Mutating a nanobody against a DUF6922 domain-containing protein

The target is a DUF6922 domain-containing protein from Candidatus Beckwithbacteria, and the sequence used may be just one domain of it. The binder is a 122-residue nanobody (VHH), which at the outset has no reliably placed position on the target. Every structure and outcome here reflects how a prediction model sees the interface, and none comes from an experiment.

Target sequence: MIPKHLPKKFYKFFWDTPLEQLNLDTHRRYVAERLLENGNVESVVWLKKTFGKDFIIGIVKTSRSISRKTANFFHNIYNIPKEEILCFQEDFRQKHRQIWID

Starting nanobody: QVQLQESGGGLVQAGGSLRLSCAASGNNVKKYSFGWYRQAPGKERELVAGISYYGITNYADSVKGRFTISRDNAKNTVYLQMNSLKPEDTAVYYCAVHVPRRGSVGGTDLYWGQGTQVTVSS

Modelled complex:
């Protein structure tokens, strides 16, 4: 069951978000990406309880918004094959580095 | 349309203090969230501290307990008090305003000041 409100103890991770417009169902990818990248252990436990492990794994595999450090951490915890994680793929890194730099 | 002007940078000995100021002008500046970011030579720009329009603050782990972000809405100014400075705090410090994108709660555009140099000698 997805709660209507983000727990107040996690508001600090969304200091730049218009919280009154945040919908945990509609914006679940945004919430997950922010907490995986910037949250703490308690917020990751909450994510797993709220949305499930498979949702987290899916975010880690496909997110363009998490760092390689974060992706590596969850690769190790959930045994996600590195070849399935977008931000570890050599072609993705080269294309984004070239486009971003240029 | 927001304009930002940083000040307060300089050279300081390790263990010292500096206070950075970011004067903001433009429409709705009181309703936006602000961040202080820094960029050391050869590194990517990173968030140091953020403050929401409703007063919630956030800090990078490397500065917690040493740095304090605050805002004075009467003066449209955001401050970064930096205490117990270390050589690794040496960087150009940037103020940024976070402006929500139309039609998206999860996306913001950042508008940057020109930066102010902070150098901490050992």
């Amino acid at each position: 069951m997805i709660p209507k409100h983000l727990p107040k103890k996690f508001y600090k991770f969304f200091w730049d978000t218009p919280l009154e417009q945040l919908n945990l169902d509609t914006h679940r990818r945004y919430v997950a990406e922010r907490l995986l990248e910037n949250g703490n252990v308690e917020s990751v436990v909450w994510l797993k309880k709220t949305f499930g492990k498979d949702f987290i794994i899916g975010i880690v595999k496909t997110s363009r918004s998490i760092s390689r450090k974060t992706a590596n951490f969850f690769h190790n915890i959930y045994n996600i094959p590195k070849e399935e994680i977008l931000c570890f793929q050599e072609d993705f890194r080269q294309k984004h580095r070239q486009i971003w730099i240029d | 349309q927001v304009q930002l002007q940083e000040s307060g940078g300089g050279l300081v000995q390790a263990g010292g203090s500096l206070r950075l100021s970011c004067a903001a002008s433009g429409n709705n500046v009181k309703k936006y969230s602000f961040g202080w970011y820094r960029q050391a030579p050869g590194k990517e720009r990173e968030l140091v501290a953020g403050i929401s329009y409703y007063g919630i603050t956030n800090y990078a782990d490397s500065v917690k307990g040493r740095f304090t972000i605050s805002r004075d809405n009467a003066k449209n100014t955001v401050y970064l008090q930096m205490n117990s400075l270390k050589p690794e705090d040496t960087a150009v410090y940037y103020c940024a305003v976070h402006v929500p994108r139309r039609g998206s709660v999860g996306g913001t555009d950042l508008y940057w000041g020109q930066g102010t140099q902070v150098t901490v000698s050992s």

Residues are numbered sequentially along each chain, not by an antibody scheme. Mutations are always in the nanobody, and each mutant is built on and compared with the parent sequence, meaning the best design up to that point.

Mutant 1. Consider His98→Ile + Val105→Thr, both in CDR3. Relative to the parent sequence, predicted affinity is neither raised nor lowered to any clear degree. One mutation makes the loop more hydrophobic and the other adds a hydroxyl at nearly constant size. Neither design settles on the target, so there are no dependable contacts to compare, and the parent sequence stays.

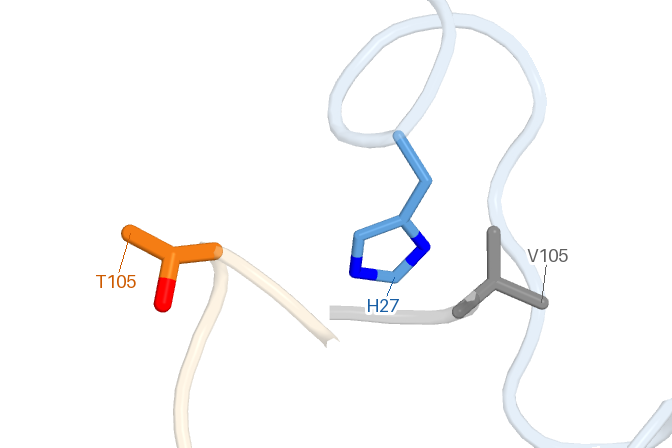
Val105→Thr near target His27, with the old binder laid onto the new pose; in the close-ups the old side chain is gray, the new one orange and target residues blue. These views use one predicted model apiece and draw its polar contacts as dashes; the text goes by what most predictions agree on, which may be fewer bonds.

Mutant 2. Next to the parent sequence, the Gly35→Trp mutant is predicted to bind worse. This puts the largest side chain at the end of CDR1, where there was none. Crowding is possible, but with the placement still uncertain, no contact accounts for the loss.

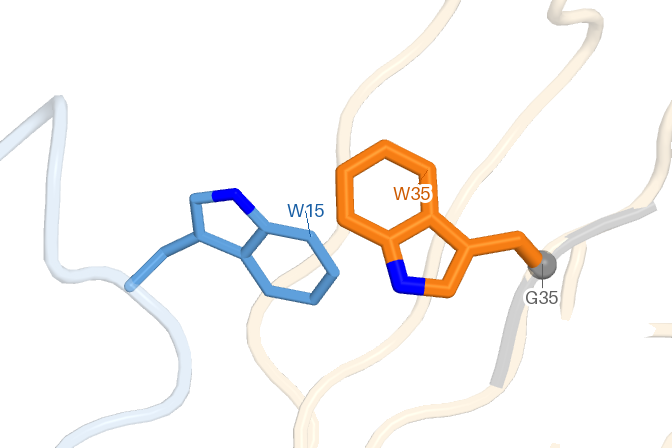
Gly35→Trp near target Trp15, with the old binder laid onto the new pose.

Mutant 3. The modeled complex suggests that Ser33→Arg + Gly35→Phe + Tyr54→Phe loosens binding. CDR1 gains a long cation and an aromatic ring, while CDR2 loses a hydroxyl. Again no trustworthy pose emerges. Bulk at position 35 is shared with mutant 2, though any of the three mutations could be responsible.

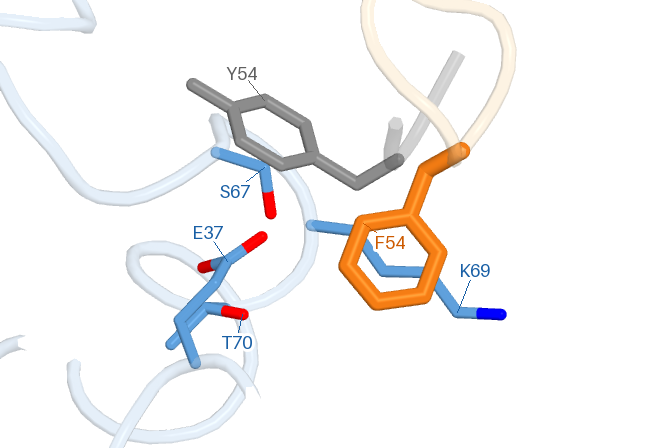
Tyr54→Phe with target Glu37, Ser67, Lys69 and Thr70, the old binder laid onto the new pose.

Mutant 4. Gly35→Asn yields a binder expected to grip the target less firmly than the parent sequence, and its position remains unresolved. A modest polar side chain thus loses ground just as tryptophan does. Position 35 may simply have little room for a side chain, so glycine stays.

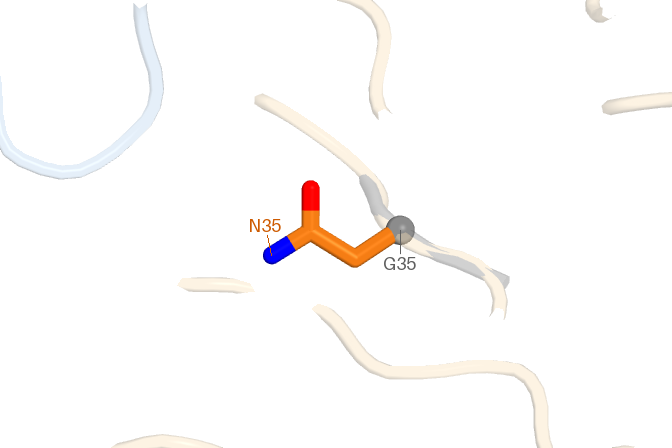
Gly35→Asn, with the old binder laid onto the new pose and no target residue close enough to draw.

Mutant 5. Assuming the binder acquires Val105→Ile, the complex is predicted to be more stable. A well-defined pose now appears, with Ile105 of CDR3 nestled against target Thr17, Pro18, Gln21, Leu22, His27 and Tyr30. These loop and helix residues offer rings and aliphatic surface that suit a branched hydrocarbon. Isoleucine is only one carbon larger than valine, and that extra reach probably fills the site well enough to anchor the loop. This mutant becomes the parent sequence.

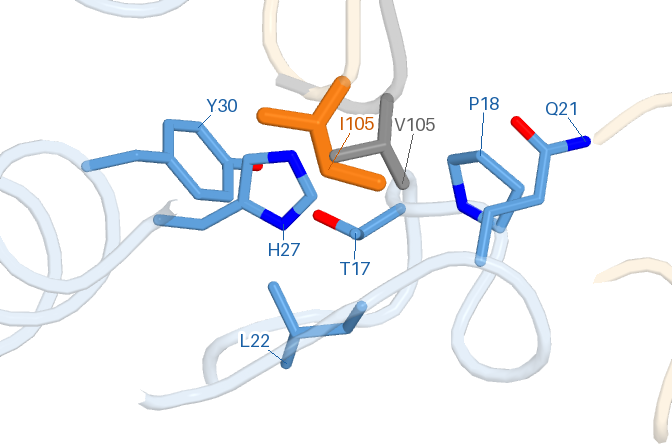
Val105→Ile among target Thr17, Pro18, Gln21, Leu22, His27 and Tyr30.

Mutant 6. Consider Ile51→Lys + Thr57→Gly + Thr108→Pro. Predicted affinity is sharply lowered, and the defined pose is lost. In the parent sequence, Ile51 and Thr57 of CDR2 only graze target Trp15 and Lys12, respectively, and Thr108 of CDR3 grazes target Asp16. Such light contacts hardly explain so large a drop. A charge at a normally buried position, or the backbone effects of glycine and proline, could instead disturb the nanobody's loops.

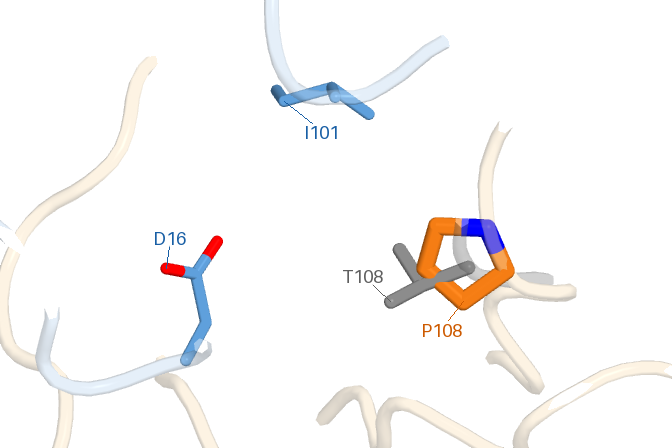
Thr108→Pro with target Asp16 and Ile101, the mutant laid onto the earlier design's pose.

Mutant 7. Next to the parent sequence, the Leu110→Trp mutant is computed to bind worse. Leu110 in CDR3 has no persistent contact with the target, yet with tryptophan there the nanobody can no longer be placed reliably. The effect may be indirect, with the large ring altering how CDR3 folds.

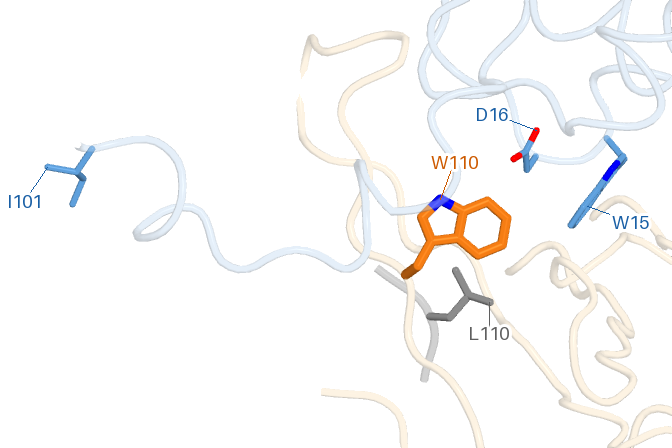
Leu110→Trp with target Trp15, Asp16 and Ile101.

Mutant 8. The modeled complex suggests that Ser33→Leu + Ile56→Glu + Ile105→Ser + Leu110→Val greatly loosens binding, and no clear pose survives. In the parent sequence, Ser33 hydrogen-bonds to the backbone of target Trp15 and rests against Trp15 and Asp16, while Ile56 lies on target Tyr11 and Lys12. Replacing Ile105 with a small polar residue is a likely cause, given mutant 5. However, added bulk at 33 and charge at 56 also alter contact sites, and the shortening at 110 cannot be judged separately.

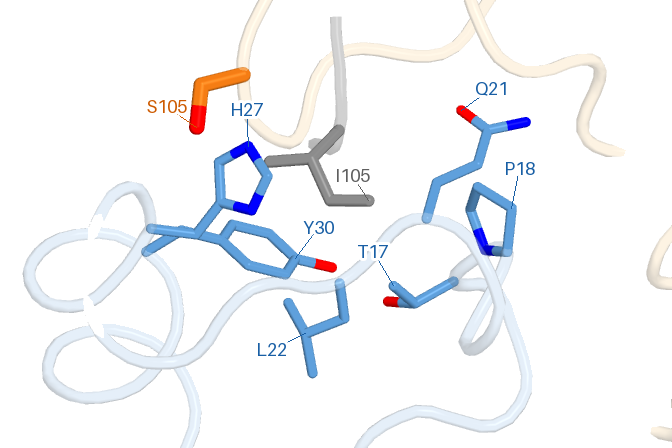
Ile105→Ser with target Thr17, Pro18, Gln21, Leu22, His27 and Tyr30, the mutant laid onto the earlier design's pose.

Mutant 9. Ser33→Ala + Tyr54→Met + Gly107→Arg yields a binder predicted to grip the target more firmly. Ala33 gives up serine's hydrogen bond but still sits against target Trp15 and Asp16. Tyr54 had hydrogen-bonded to the backbone of target Phe14 and Thr17 and leaned on Leu19, whereas Met54 makes no lasting contact; nor does either residue at 107. Elsewhere, binder His98 gains a hydrogen bond to target Asp16. With more contacts lost than gained, the improvement is not readily explained, but the lost hydrogen bonds appear dispensable. All three mutations are carried forward.

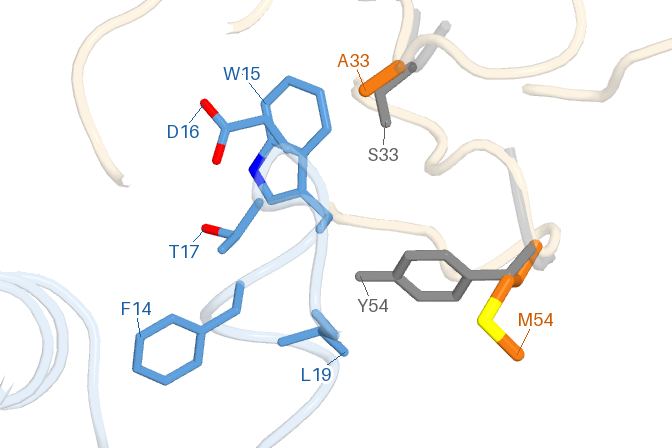
Ser33→Ala and Tyr54→Met with target Phe14, Trp15, Asp16, Thr17 and Leu19.

Mutant 10. Assuming the binder acquires Phe34→Met + Tyr53→Ser + Ser104→Tyr + Arg107→Glu, the complex is expected to be about as stable as before. Met34 brushes target Trp15 as Phe34 did. Ser53 loses tyrosine's hydrogen bond to target Glu20, and binder His98 loses its bond to Asp16. Positions 104 and 107 stay free of the target, which may be why a large ring and a charge reversal are tolerated. The parent sequence is unchanged.

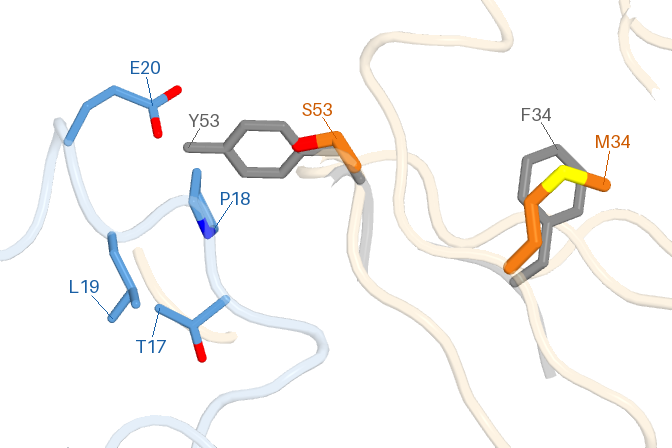
Tyr53→Ser and Phe34→Met with target Thr17, Pro18, Leu19 and Glu20.

Mutant 11. Consider Phe34→Leu. Predicted affinity is essentially level with the parent sequence, which is retained. Leucine keeps the faint contact with target Trp15, so this position seems to accept a hydrophobic side chain without a ring. The hydrogen bond from binder His98 to target Asp16 again disappears at no evident cost, suggesting that it contributes little.

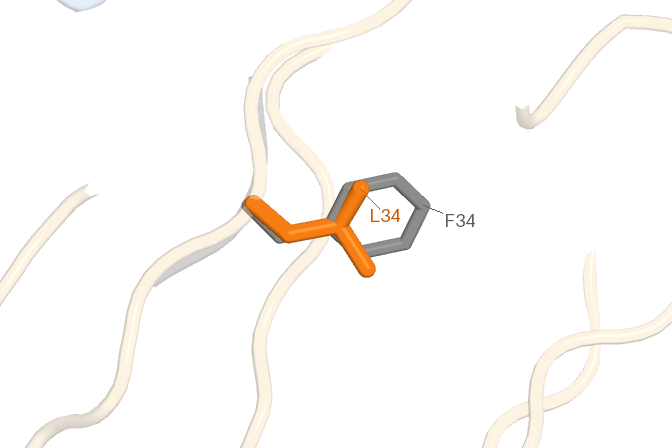
Phe34→Leu, with no target residue close enough to draw.

Mutant 12. Next to the parent sequence, the Gly50→Tyr + Ile51→Arg + Tyr53→Ser + Ile105→Tyr mutant is predicted to bind far worse, with no dependable pose. Gly50 and Ile51 had skimmed target Trp15, and both now carry much larger side chains. Tyrosine may also be too big for the site that Ile105 fills between target Pro18, Leu22 and Tyr30. Ser53 was tolerated in mutant 10, making the other three mutations likelier causes.

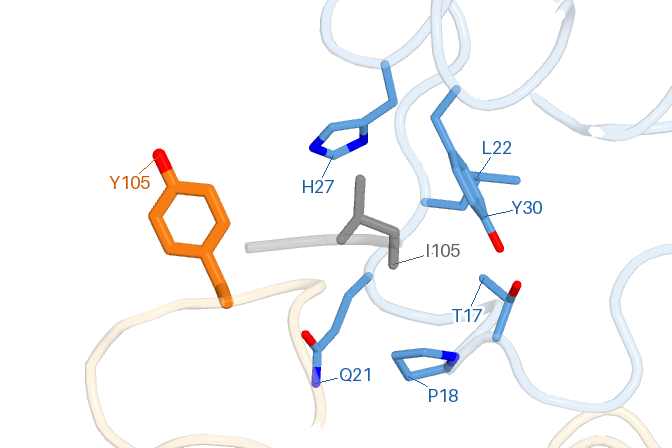
Ile105→Tyr with target Thr17, Pro18, Gln21, Leu22, His27 and Tyr30, the mutant laid onto the earlier design's pose.

Mutant 13. The modeled complex suggests that Phe34→Tyr + Tyr53→Phe + His98→Ile + Gly106→Ala loosens binding. His98 had lain against target Trp15 and Asp16 and hydrogen-bonded to Asp16, but Ile98 keeps only Trp15. Phe53 lacks the hydroxyl to bond with target Glu20, Tyr34 still grazes Trp15, and Ala106 makes fuller contact with target Tyr30 than glycine did. Both hydrogen bonds were lost harmlessly in mutant 10, so the missing packing on Asp16, or strain from the additions at 34 and 106, is a more plausible explanation.

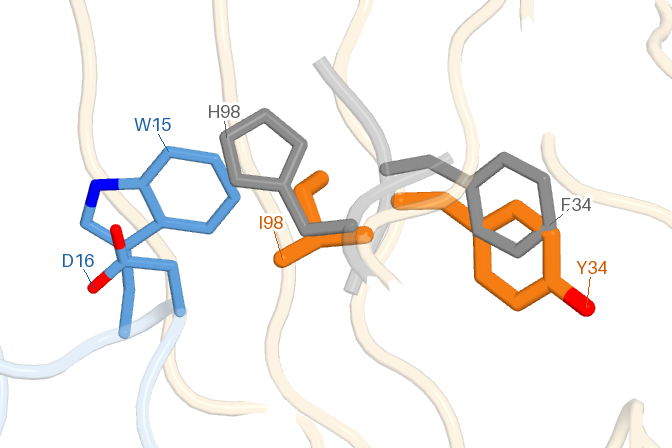
His98→Ile and Phe34→Tyr with target Trp15 and Asp16.

Mutant 14. Thr57→Ala + Thr108→Asn yields a binder computed to grip the target more firmly. Where Thr108 only grazed target Asp16, Asn108 hydrogen-bonds to its backbone, a natural partner for an amide side chain. Ala57 keeps a light contact with target Lys12. Elsewhere, binder Met54 now meets target Tyr11, while His98 loses its bond to Asp16 and Ile105 slips off Thr17. The new backbone bond is an attractive explanation, though Asn108 is not tested alone. This mutant becomes the parent sequence.

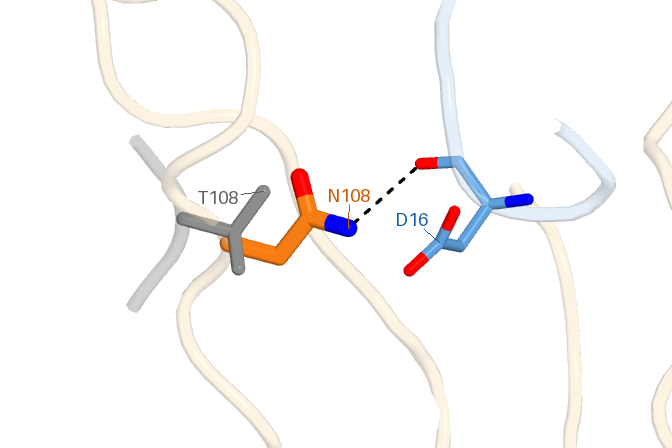
Thr108→Asn with target Asp16.

Mutant 15. Assuming the binder acquires Asn108→Tyr, the complex is predicted to be less stable. Tyr108 packs against target Asp16 and hydrogen-bonds to it, and binder Ile105 regains target Thr17, but the bond to the Asp16 backbone is gone. Added contact does not compensate, which suggests that a compact amide reaching the backbone suits this spot better than a bulky ring. Asn108 stays.

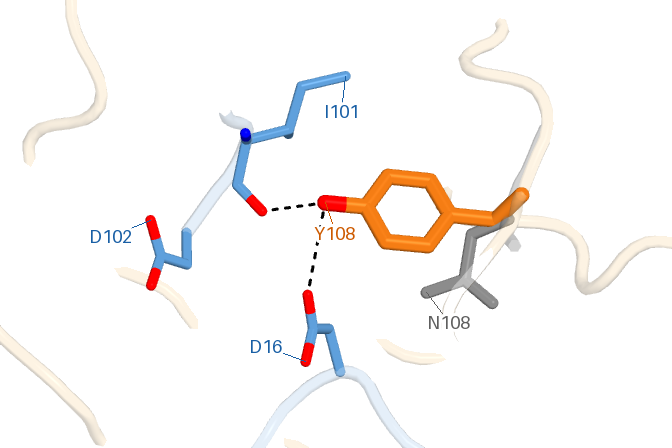
Asn108→Tyr with target Asp16, Ile101 and Asp102.

Mutant 16. Consider Phe34→Ser + Ser52→Arg + Asn108→Arg. Predicted affinity is greatly lowered, and the nanobody's placement becomes uncertain. Ser52 had packed against target Trp15, where arginine may not fit, and Arg108 replaces the residue that bonded to the target Asp16 backbone. Ser34 removes a hydrophobic side chain that probably supports CDR1. A positive charge near Asp16 might look attractive, but it does not rescue this combination.

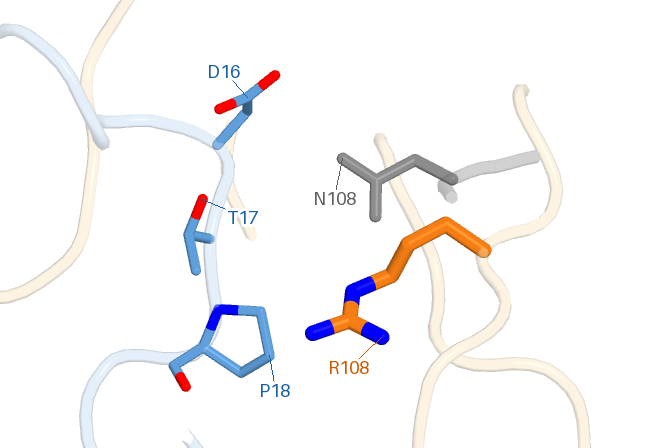
Asn108→Arg with target Asp16, Thr17 and Pro18, the mutant laid onto the earlier design's pose.

Mutant 17. Next to the parent sequence, the Ala33→Gly + Ile51→Leu + Ser52→Ala + Tyr53→Trp mutant is expected to bind much worse, and it lacks a settled pose. The parent's Ala33 and Ser52 both press on target Trp15, with Ile51 at its edge, so three subtle changes converge on one ring. Meanwhile, a larger aromatic replaces the tyrosine that bonded to target Glu20. The fit around Trp15 may be exacting, although no single mutation can be blamed.

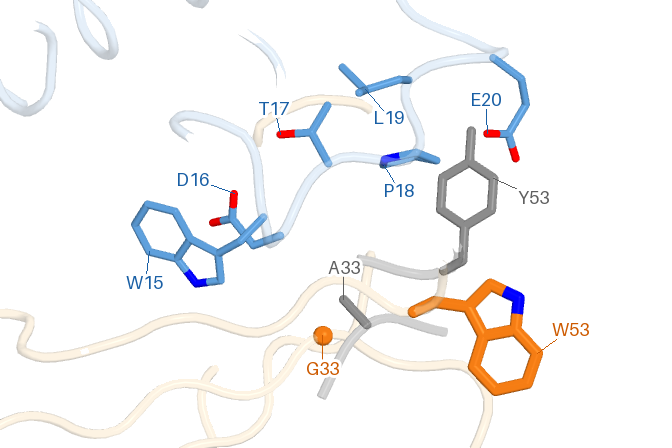
Tyr53→Trp and Ala33→Gly with target Trp15, Asp16, Thr17, Pro18, Leu19 and Glu20.

Mutant 18. The modeled complex suggests that Tyr53→Ser + Ile56→Trp + Asn58→Asp + Ser104→Glu tightens binding. Ile56 had touched target Tyr11 and Lys12 in a helix, whereas Trp56 concentrates on Tyr11. Asp58 rests against Lys12, giving up asparagine's bond to the Lys12 backbone and its contact with target Trp15. Ser53 drops the bond to target Glu20, and Glu104 stays clear of the target. Binder Ile105 recovers Thr17 as Met54 leaves Tyr11. Ring-to-ring packing at 56 and a negative charge beside the lysine could both help, but their effects are not separated. All four mutations are carried forward.

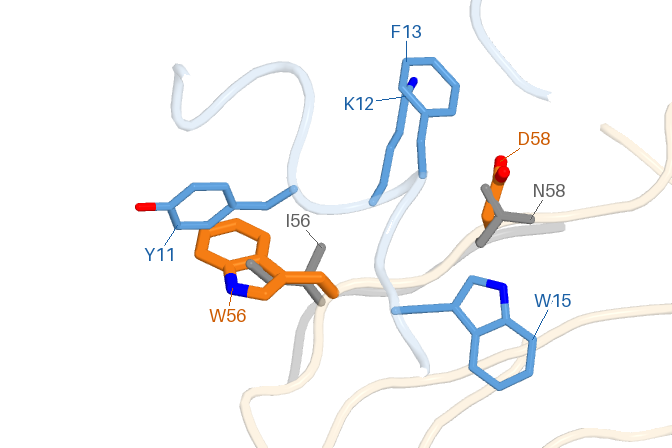
Ile56→Trp and Asn58→Asp with target Tyr11, Lys12, Phe13 and Trp15.

Mutant 19. Phe34→Thr + Ile51→Tyr + Ser52→Gly + Pro100→Gln yields a binder predicted to grip the target far less firmly. Gly52 only grazes target Trp15, where serine had packed, and positions 34 and 51 remain marginal contacts. Gln100 keeps proline's contact with target Pro18 and adds a hydrogen bond to Gln21. Binder His98 regains its bond to Asp16, while Ile105 loses Thr17. The extra hydrogen bonds do not offset the damage, which may come from poorer packing on Trp15, altered loop support at 34 and 51, or the loss of proline's rigidity.

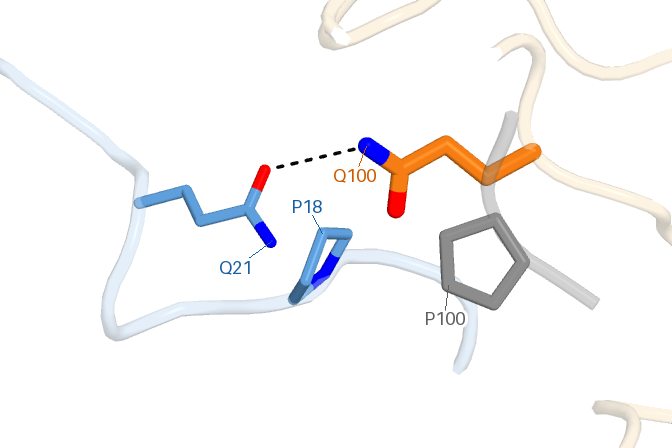
Pro100→Gln with target Pro18 and Gln21.

The best design overall is mutant 18, which has a confidently modeled interface and is predicted to bind far better than the starting nanobody. It carries Ser33→Ala + Tyr53→Ser + Tyr54→Met + Ile56→Trp + Thr57→Ala + Asn58→Asp + Ser104→Glu + Val105→Ile + Gly107→Arg + Thr108→Asn.

Final nanobody: QVQLQESGGGLVQAGGSLRLSCAASGNNVKKYAFGWYRQAPGKERELVAGISSMGWADYADSVKGRFTISRDNAKNTVYLQMNSLKPEDTAVYYCAVHVPRRGEIGRNDLYWGQGTQVTVSS

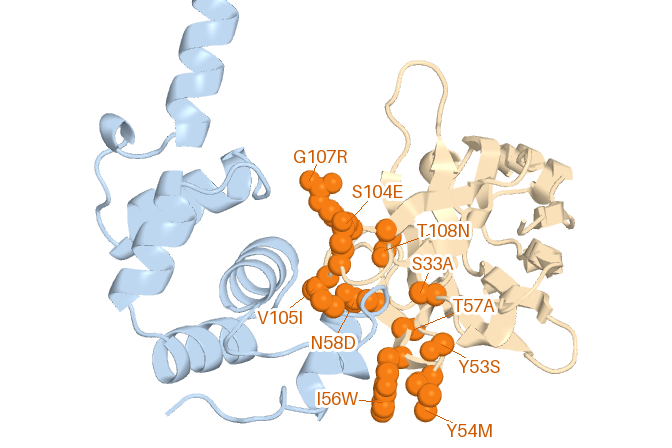
The whole final complex, with the target pale blue, the binder pale orange and side chains that differ from the start as orange spheres.

For this target, the predictions favor a medium-sized, branched hydrophobic residue at binder position 105, set against target Thr17, Pro18, Gln21, Leu22, His27 and Tyr30. Isoleucine there is the only single mutation that improves predicted binding. They also favor a close fit around target Trp15, supplied by binder Ala33, framework Leu47, Ser52 and His98, with Ala33 and His98 also covering Asp16. A compact amide at 108 bonds to the Asp16 backbone, and binder Pro100 rests on target Pro18. At the target's Tyr11 and Lys12, the preferred combination has a large aromatic at 56 and an acid at 58.

The predictions disfavor side chains at position 35, at least in the starting design, and large rings at 108 and 110. Changes at 51 or 52, polar residues at 34, and serine or tyrosine at 105 all accompany losses, though only in combination with other mutations. Position 34 accepts leucine or methionine, and 104 and 107 appear permissive. Hydrogen bonds to target Glu20, or from binder His98 to Asp16, seem optional, and the predictions give no reason to pursue them at the expense of packing at Trp15 or around binder Ile105.